# Minibinder substitutions against a DUF596 domain-containing protein

The target is a protein containing DUF596, a domain of unknown function.

Target sequence: MVTDAEYKMVVEHAKTQALDGLWAYIAPEMLPSKRVISEDFSFKERKRLFFWFLEKLLTEGKLRLAKHGKFLEGTINEQLQSFYSVFPKTEEELIEQFWFFDEACPGGAVWVLEDGSLEWT

The binder is a 76-residue minibinder that starts as: PTKSELIEILREIVKLAKERIPKRYGDVEKVKVSVGVGKENGEWTAQVSILMDMKDGSIIVVTLIYREAFEWLKKL

Folding the sequences together gives this model.
């Protein structure tokens, strides 16, 4: 999906940010491997990459999803499907990523830090 | 700031960037803004990335901490 260097860069910068930060760092301007694709790195491709990062971070235990101070229930796959089903279909519907703070968004980031502490966003 | 206060400031930053950058710089065709909200040392903060599609077809991206973006845009 991305190079090792790109993966590390995205995770390092997105760590301790809300999910809009993760979306911001997977822009084609931030990813050399996506900048040169003659087919566009479309909203659909960026959304696919966003969910790839979410799944990887959740599976690795670096991230959890929560809403209203409570961790989302269900398996990782159930949480991802719930998120995917309501995720905007166009960049305009993200409203400059403010959608991530809207009631329609099913969860926000809780980062699991190296010392085991939690950073709630 | 509180999270709500920060988001309110970020909405104003987006508005100012889209209104003022094309007025101030005639070689800018379109402005897109991305925000990244997070915490540093327990305090809410944000980075703002301003993407400018230039009339010659090039792209310029400027990334600033939200306070710097706000101060710059207010002066335009």
């Amino acid at each position: 999906m991305v190079t090792d260097a790109e993966y590390k860069m995205v995770v390092e910068h997105a760590k301790t940010q809300a999910l809009d930060g993760l979306w911001a760092y997977i822009a084609p301007e931030m990813l050399p491997s996506k900048r040169v694709i003659s087919e566009d790195f479309s909203f659909k491709e960026r959304k696919r990459l966003f969910f790839w990062f979410l799944e990887k971070l959740l599976t690795e235990g670096k991230l959890r999803l929560a809403k209203h101070g409570k961790f989302l229930e269900g398996t990782i796959n159930e949480q991802l499907q719930s998120f995917y089903s309501v995720f905007p279909k166009t960049e305009e519907e993200l409203i400059e990523q403010f959608w991530f703070f809207d009631e329609a968004c099913p969860g926000g980031a809780v980062w699991v830090l190296e010392d085991g502490s939690l950073e709630w966003t | 700031p509180t999270k709500s206060e920060l988001i309110e400031i970020l909405r104003e930053i987006v508005k100012l960037a889209k209104e003022r950058i094309p007025k101030r710089y005639g070689d800018v065709e379109k402005v897109k803004v991305s925000v990244g909200v997070g915490k540093e040392n327990g305090e809410w903060t944000a980075q703002v990335s301003i993407l400018m599609d230039m009339k010659d077809g090039s792209i310029i991206v400027v990334t600033l901490i939200y306070r710097e973006a706000f101060e710059w845009l207010k002066k335009l």

The site spans helices, loops and a short stretch of strand on the target, mixing aromatic residues (Tyr25, Phe98, Phe101) with acidic ones (Asp20, Glu29, Glu96, Glu119). The binder meets it with its first helix and three strands.

Every structure and binding outcome here is computed, not measured. Each candidate is built on the best design so far, called the reference. Substituted residues always belong to the binder.

## 1. Ile7Met + Val14Lys + Gly38Lys

In helix 1, Ile7 rests against target Phe98 and Phe101, and Val14 against Glu96 and Phe98. Gly38 in strand 1 grazes the target's Thr16–Ala18 loop. With these substitutions introduced, predicted affinity falls, and the starting design remains the reference.

The model cannot place this binder reliably. Lysine may fit poorly beside Phe98 or the loop, but the effects cannot be separated.

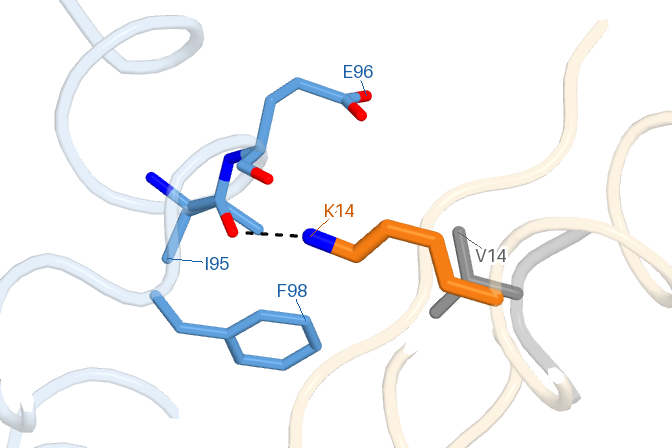
Val14Lys near target Ile95, Glu96 and Phe98, with the old side chain gray, the new one orange and target residues blue. Dashes in these pictures mark polar contacts in a single prediction; a bond that most other predictions lack is treated as absent in the text.

## 2. Asp53His

Asp53 in strand 2 has no consistent contact with the target. There is reason to expect that Asp53His makes binding stronger, and it is carried forward.

His53 brushes target Glu29, and binder Ile59 now rests against that glutamate. Removing a negative charge near Glu29 probably lets this part of the sheet approach.

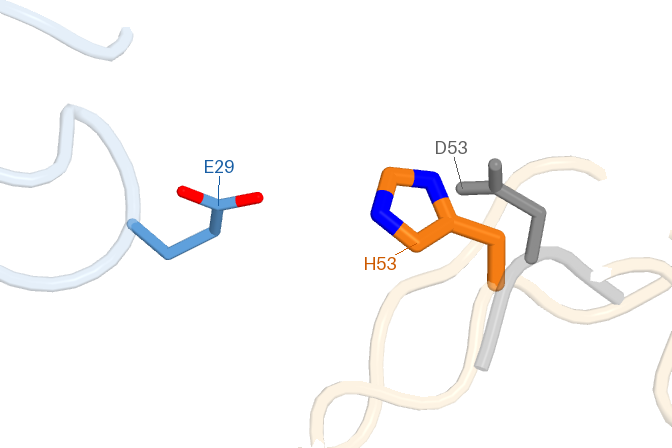
Asp53His beside target Glu29.

## 3. Ser34Thr + Lys39Ser + His53Asn

In strand 1, Ser34 touches target Ala24 and hydrogen-bonds to Gln97, while Lys39 forms a salt bridge with target Glu119 and bonds to the Trp120 backbone. His53 lies by target Glu29. The predicted verdict is strongly unfavorable, so the reference stands.

No dependable binding arrangement emerges. Losing the lysine's charge and reach is a plausible cause, though it is not tested alone.

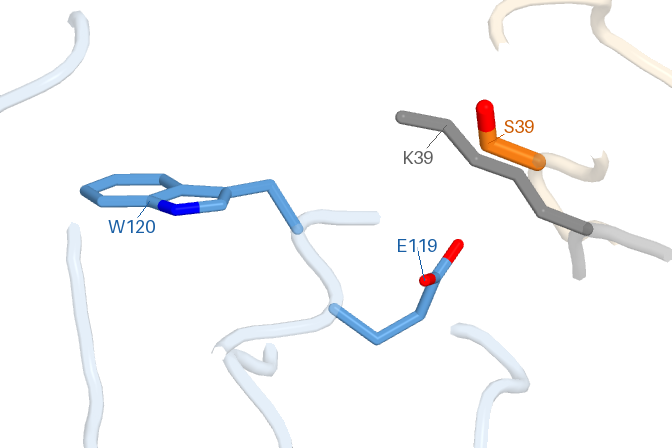
Lys39Ser with target Glu119 and Trp120.

## 4. Trp44Gln

Trp44 in strand 2 lies against target Thr121. The prediction places Trp44Gln far below the reference, and tryptophan stays.

The complex can no longer be modelled with confidence. The Thr121 contact seems too modest to explain this, so the large ring may also support the binder's own fold.

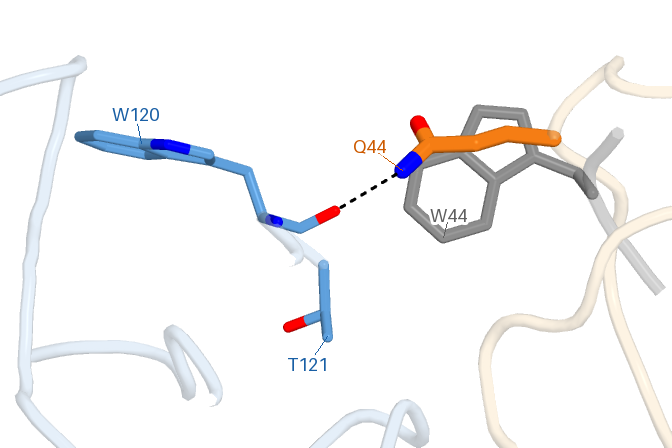
Trp44Gln with target Trp120 and Thr121.

## 5. Ser34Tyr

Ser34 contacts target Ala24 and Gln97. The binder carrying Ser34Tyr is predicted to outperform the reference, and replaces it.

Tyr34 lies against target Ala24, Ala27, Arg46 and Gln97 and hydrogen-bonds to Arg46. The ring appears to fill space that serine leaves empty while still offering a hydroxyl.

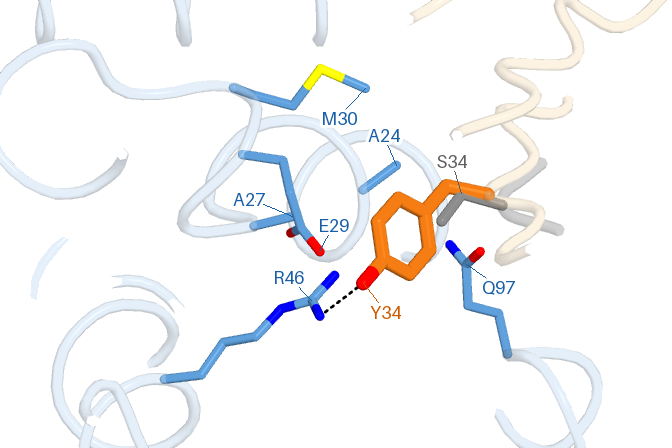
Ser34Tyr among target Ala24, Ala27, Arg46 and Gln97.

## 6. Val14Ala + Lys18Phe + Tyr34Ser

Val14 touches target Glu96 and Phe98, Lys18 in the same helix forms a salt bridge with Glu96, and Tyr34 reaches from target Ala24 to Arg46. The combination is predicted to reduce affinity sharply and is dropped.

Ala14 keeps only Phe98, Phe18 touches Glu96 without pairing charges, and Ser34 keeps only Ala24. Undoing candidate 5 probably accounts for part of the loss, and the helix substitutions may add to it.

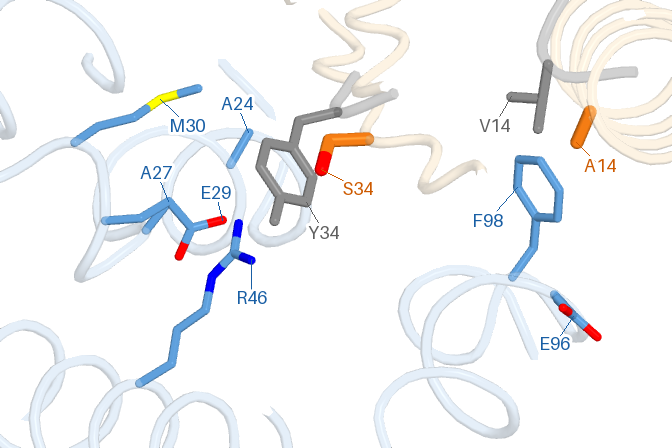
Tyr34Ser and Val14Ala with target Ala24, Arg46, Glu96 and Phe98.

## 7. Tyr34Arg

Tyr34 covers target Ala24 and Ala27 and bonds to Arg46. With Tyr34Arg introduced, computed affinity falls steeply, so tyrosine is retained.

Arg34 forms a salt bridge with target Glu29 but sits near the positive Arg46, and binder Lys32 and His53 lose their hold on Glu29. Repulsion, lost ring packing and displaced partners likely outweigh the new bridge.

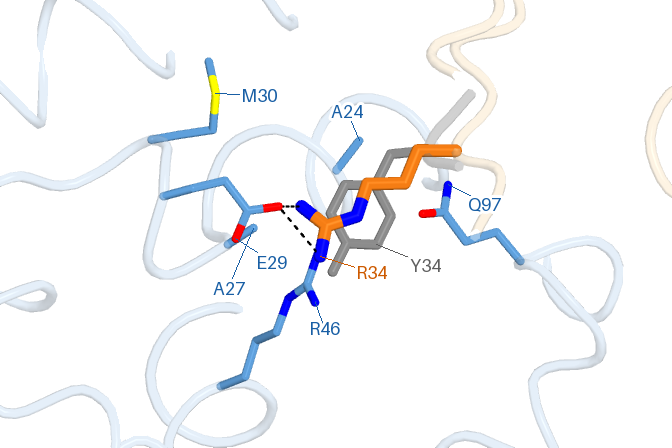
Tyr34Arg among target Ala24, Glu29 and Arg46.

## 8. Lys3Leu + Gly36Thr + Leu51His

Lys3 in helix 1 touches target Phe101 and bonds to the Thr121 backbone. Gly36 in strand 1 skims target Gln17, Asp20 and Gly21, and Leu51 in strand 2 meets target Glu29. These substitutions are expected to make binding much weaker, and none is kept.

Leu3 loses the backbone bond, and Thr36 presses on target Gly21 and Tyr25. His51 still meets Glu29, but binder Lys32 and His53 lose contacts there. Crowding at position 36 is one possible cause.

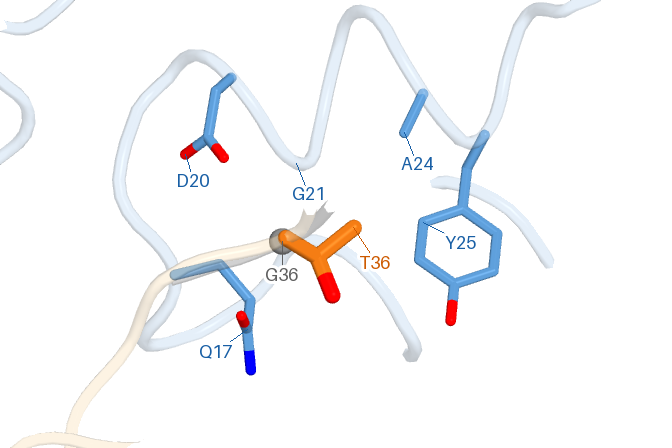
Gly36Thr facing target Asp20, Gly21 and Tyr25.

## 9. Val37Leu

Val37 in strand 1 hydrogen-bonds through its backbone to target Ala18 and Asp20, and nestles against Asp20 and Phe101. The predicted verdict on Val37Leu is neutral, leaving the reference unchanged.

Leu37 retains the backbone bonds and the Phe101 contact, which may be why either hydrophobic residue serves.

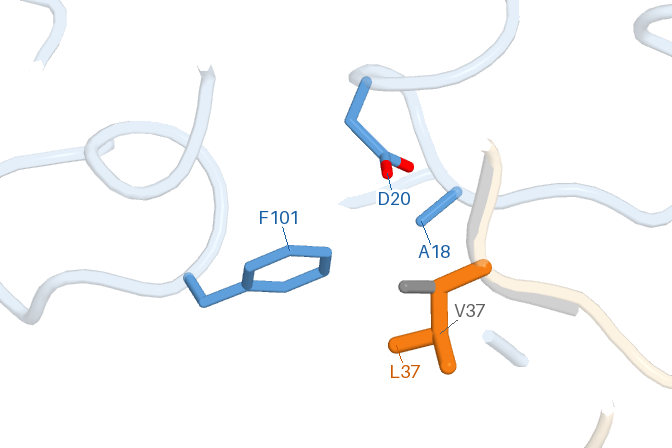
Val37Leu with target Ala18, Asp20 and Phe101.

## 10. Thr63Asp

Thr63 in strand 3 makes no persistent target contact. Modelling places Thr63Asp about level with the reference, and it is not adopted.

Asp63 also has no steady partner, which probably explains the tolerance. Binder Gln47 loses its hydrogen bond to target Tyr25 at no evident cost.

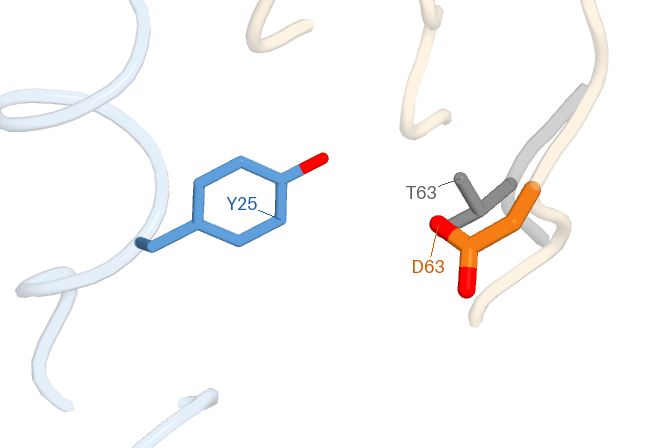
Thr63Asp and target Tyr25.

## 11. Val35Thr

Val35 in strand 1 makes a backbone hydrogen bond to target Gln97. The binder carrying Val35Thr is predicted to outperform the reference by a wide margin, and takes its place.

Thr35 hydrogen-bonds to target Asp20 and Gln97 and sits against the latter. Threonine keeps valine's branched shape but swaps a methyl for a hydroxyl, which likely suits these polar neighbors.

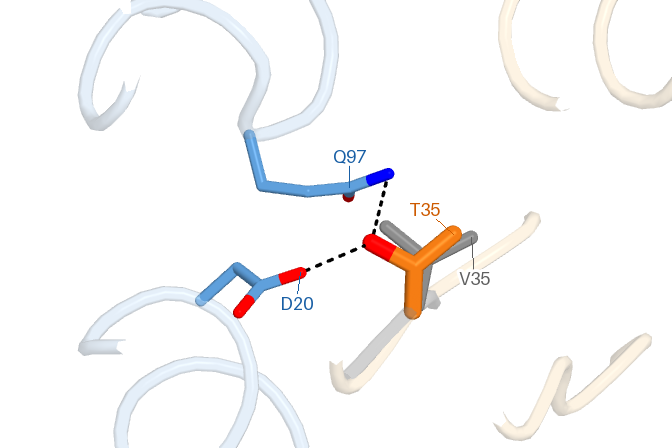
Val35Thr with target Asp20 and Gln97.

## 12. Lys18Phe + Thr35Ala + Gly36Thr

Lys18 pairs with target Glu96, Thr35 bonds to target Asp20 and Gln97, and Gly36 lies over target Gly21. This set is predicted to reduce affinity greatly and is discarded.

Phe18 touches Glu96 without a salt bridge, Ala35 loses the hydrogen bonds, and Thr36 again meets target Gly21 and Tyr25. Candidate 11 suggests that the missing hydroxyl matters, but all three substitutions could contribute.

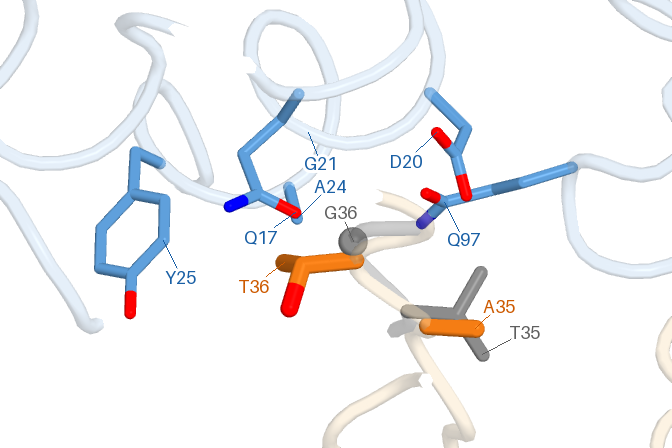
Thr35Ala and Gly36Thr with target Asp20, Gly21, Tyr25 and Gln97.

## 13. Ile59Tyr

Ile59 in strand 3 leans on target Glu29. With Ile59Tyr introduced, predicted affinity holds roughly steady, and isoleucine stays.

Tyr59 keeps Glu29 and adds packing and a hydrogen bond with target Arg35. Contacts to a loop arginine may gain little over its interactions with water.

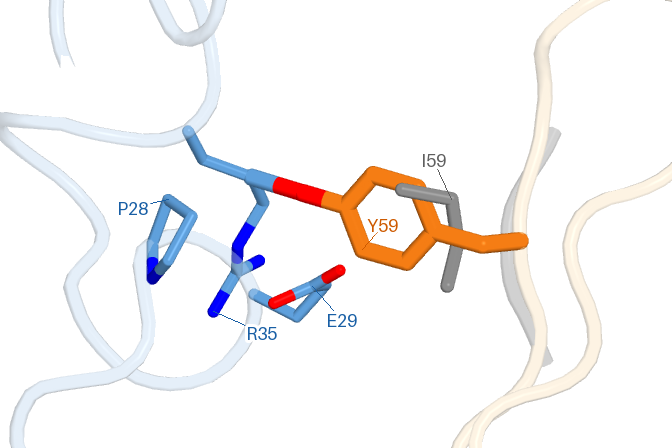
Ile59Tyr near target Pro28, Glu29 and Arg35.

## 14. Arg11Ala + Ser49Phe + Leu51Ile

Arg11 in helix 1 touches target Phe98. In strand 2, Ser49 just reaches target Met30, and Leu51 contacts target Glu29. There is reason to expect stronger binding from this combination, which becomes the reference.

Ala11 and Ile51 keep the same partners, while Phe49 covers target Ala24, Tyr25 and Met30. Binder Tyr34 gains target Trp23 and Glu91, though Thr35 loses its bond to Gln97. The new nonpolar packing is a plausible explanation, but no candidate isolates it.

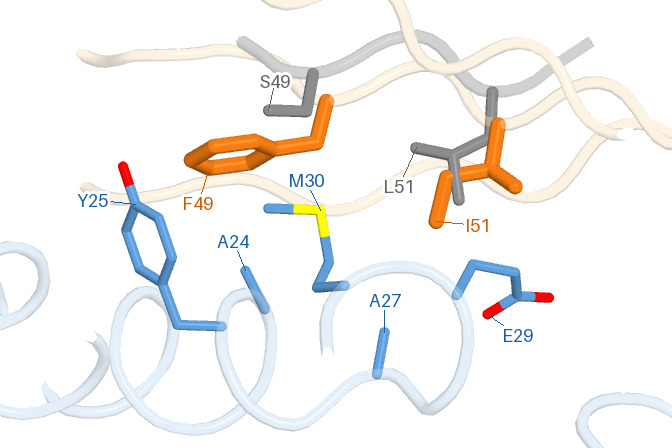
Ser49Phe and Leu51Ile with target Ala24, Tyr25, Glu29 and Met30.

## 15. Gly36Ile

Gly36 makes only glancing contact with target Gln17, Asp20 and Gly21. The computed verdict on Gly36Ile is strongly unfavorable, and glycine remains.

Ile36 contacts target Gln17, Gly21, Ala24 and Tyr25, while binder Tyr34 loses Trp23 and Glu91. A branched side chain probably wedges the strand out of position against the target helix, consistent with both candidates containing Gly36Thr.

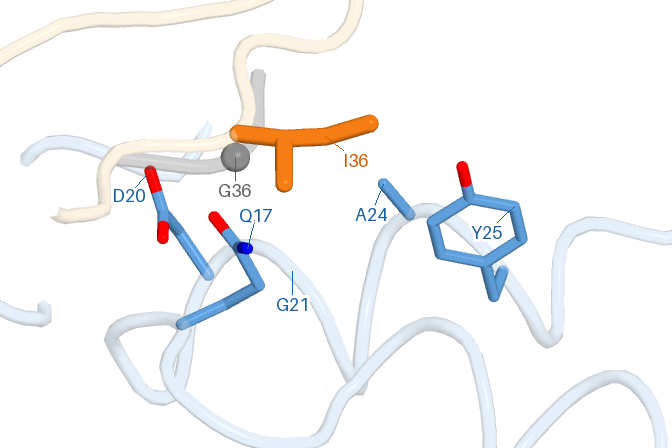
Gly36Ile facing target Gln17, Gly21, Ala24 and Tyr25.

## 16. Leu10Ile

Leu10 in helix 1 rests on target Phe98. The prediction places Leu10Ile below the reference, so leucine is kept.

Ile10 still touches Phe98, but binder Tyr34 trades target Trp23 and Glu91 for Glu29 and Gln97. Branching nearer the backbone may shift how the binder sits, though the local contacts do not explain the loss.

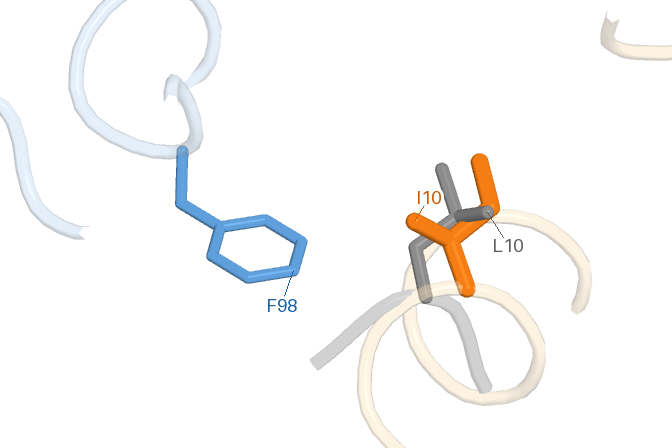
Leu10Ile beside target Phe98.

## 17. Phe49Tyr

Phe49 lies across target Ala24, Tyr25 and Met30. The binder carrying Phe49Tyr is predicted to roughly match the reference, which stands.

Tyr49 keeps that packing and hydrogen-bonds to target Gln17 and Tyr25, while binder Gln47 loses its bonds to the same residues. The exchange seems to cancel out.

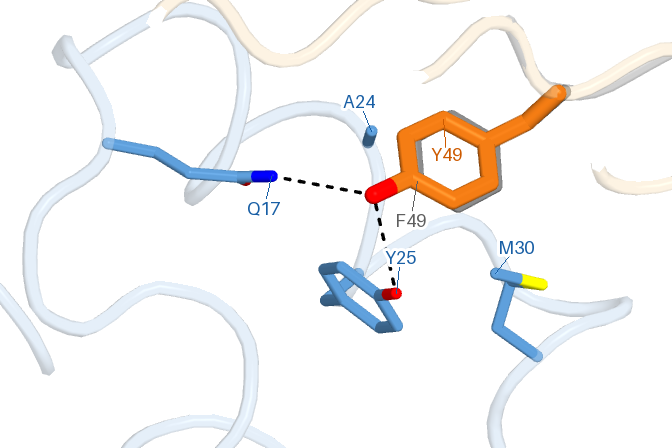
Phe49Tyr with target Gln17, Ala24, Tyr25 and Met30.

## The resulting design

Candidate 14 is the best overall and is predicted to bind far better than the start, with a confidently modelled interface. It carries Arg11Ala + Ser34Tyr + Val35Thr + Ser49Phe + Leu51Ile + Asp53His.

Final sequence: PTKSELIEILAEIVKLAKERIPKRYGDVEKVKVYTGVGKENGEWTAQVFIIMHMKDGSIIVVTLIYREAFEWLKKL

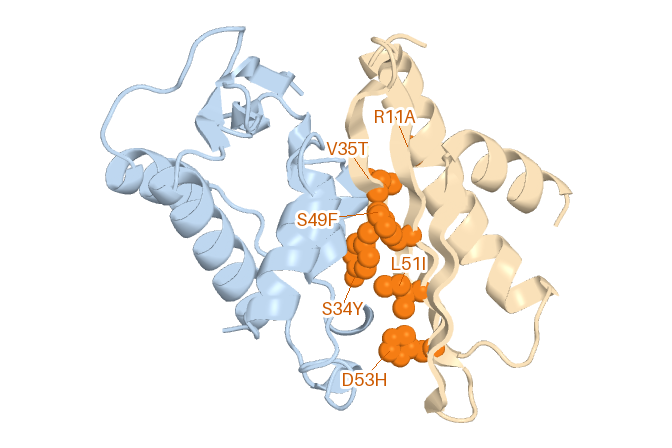
The whole final complex, with the target pale blue, the binder pale orange and side chains that differ from the start as orange spheres.

## What this target wants from a binder

The predictions favor a closely seated strand 1: tyrosine at binder position 34 reaching target Arg46 and Glu91, threonine at 35 bonding to Asp20, and glycine at 36. Valine or leucine serves at 37. Near target Glu29 they prefer histidine to aspartate at 53, and either phenylalanine or tyrosine at 49 covers target Ala24, Tyr25 and Met30.

They also favor keeping Leu10 and Trp44. Nonpolar residues at 7 and 14 against target Phe98, and lysines at 18 and 39 near target Glu96 and Glu119, look useful too, although that evidence comes from combined substitutions.

The predictions argue against branched side chains at 36 and against arginine or serine at 34. Extra contacts alone do not ensure better predicted binding, particularly when they crowd the strand or take over a neighbor's partners.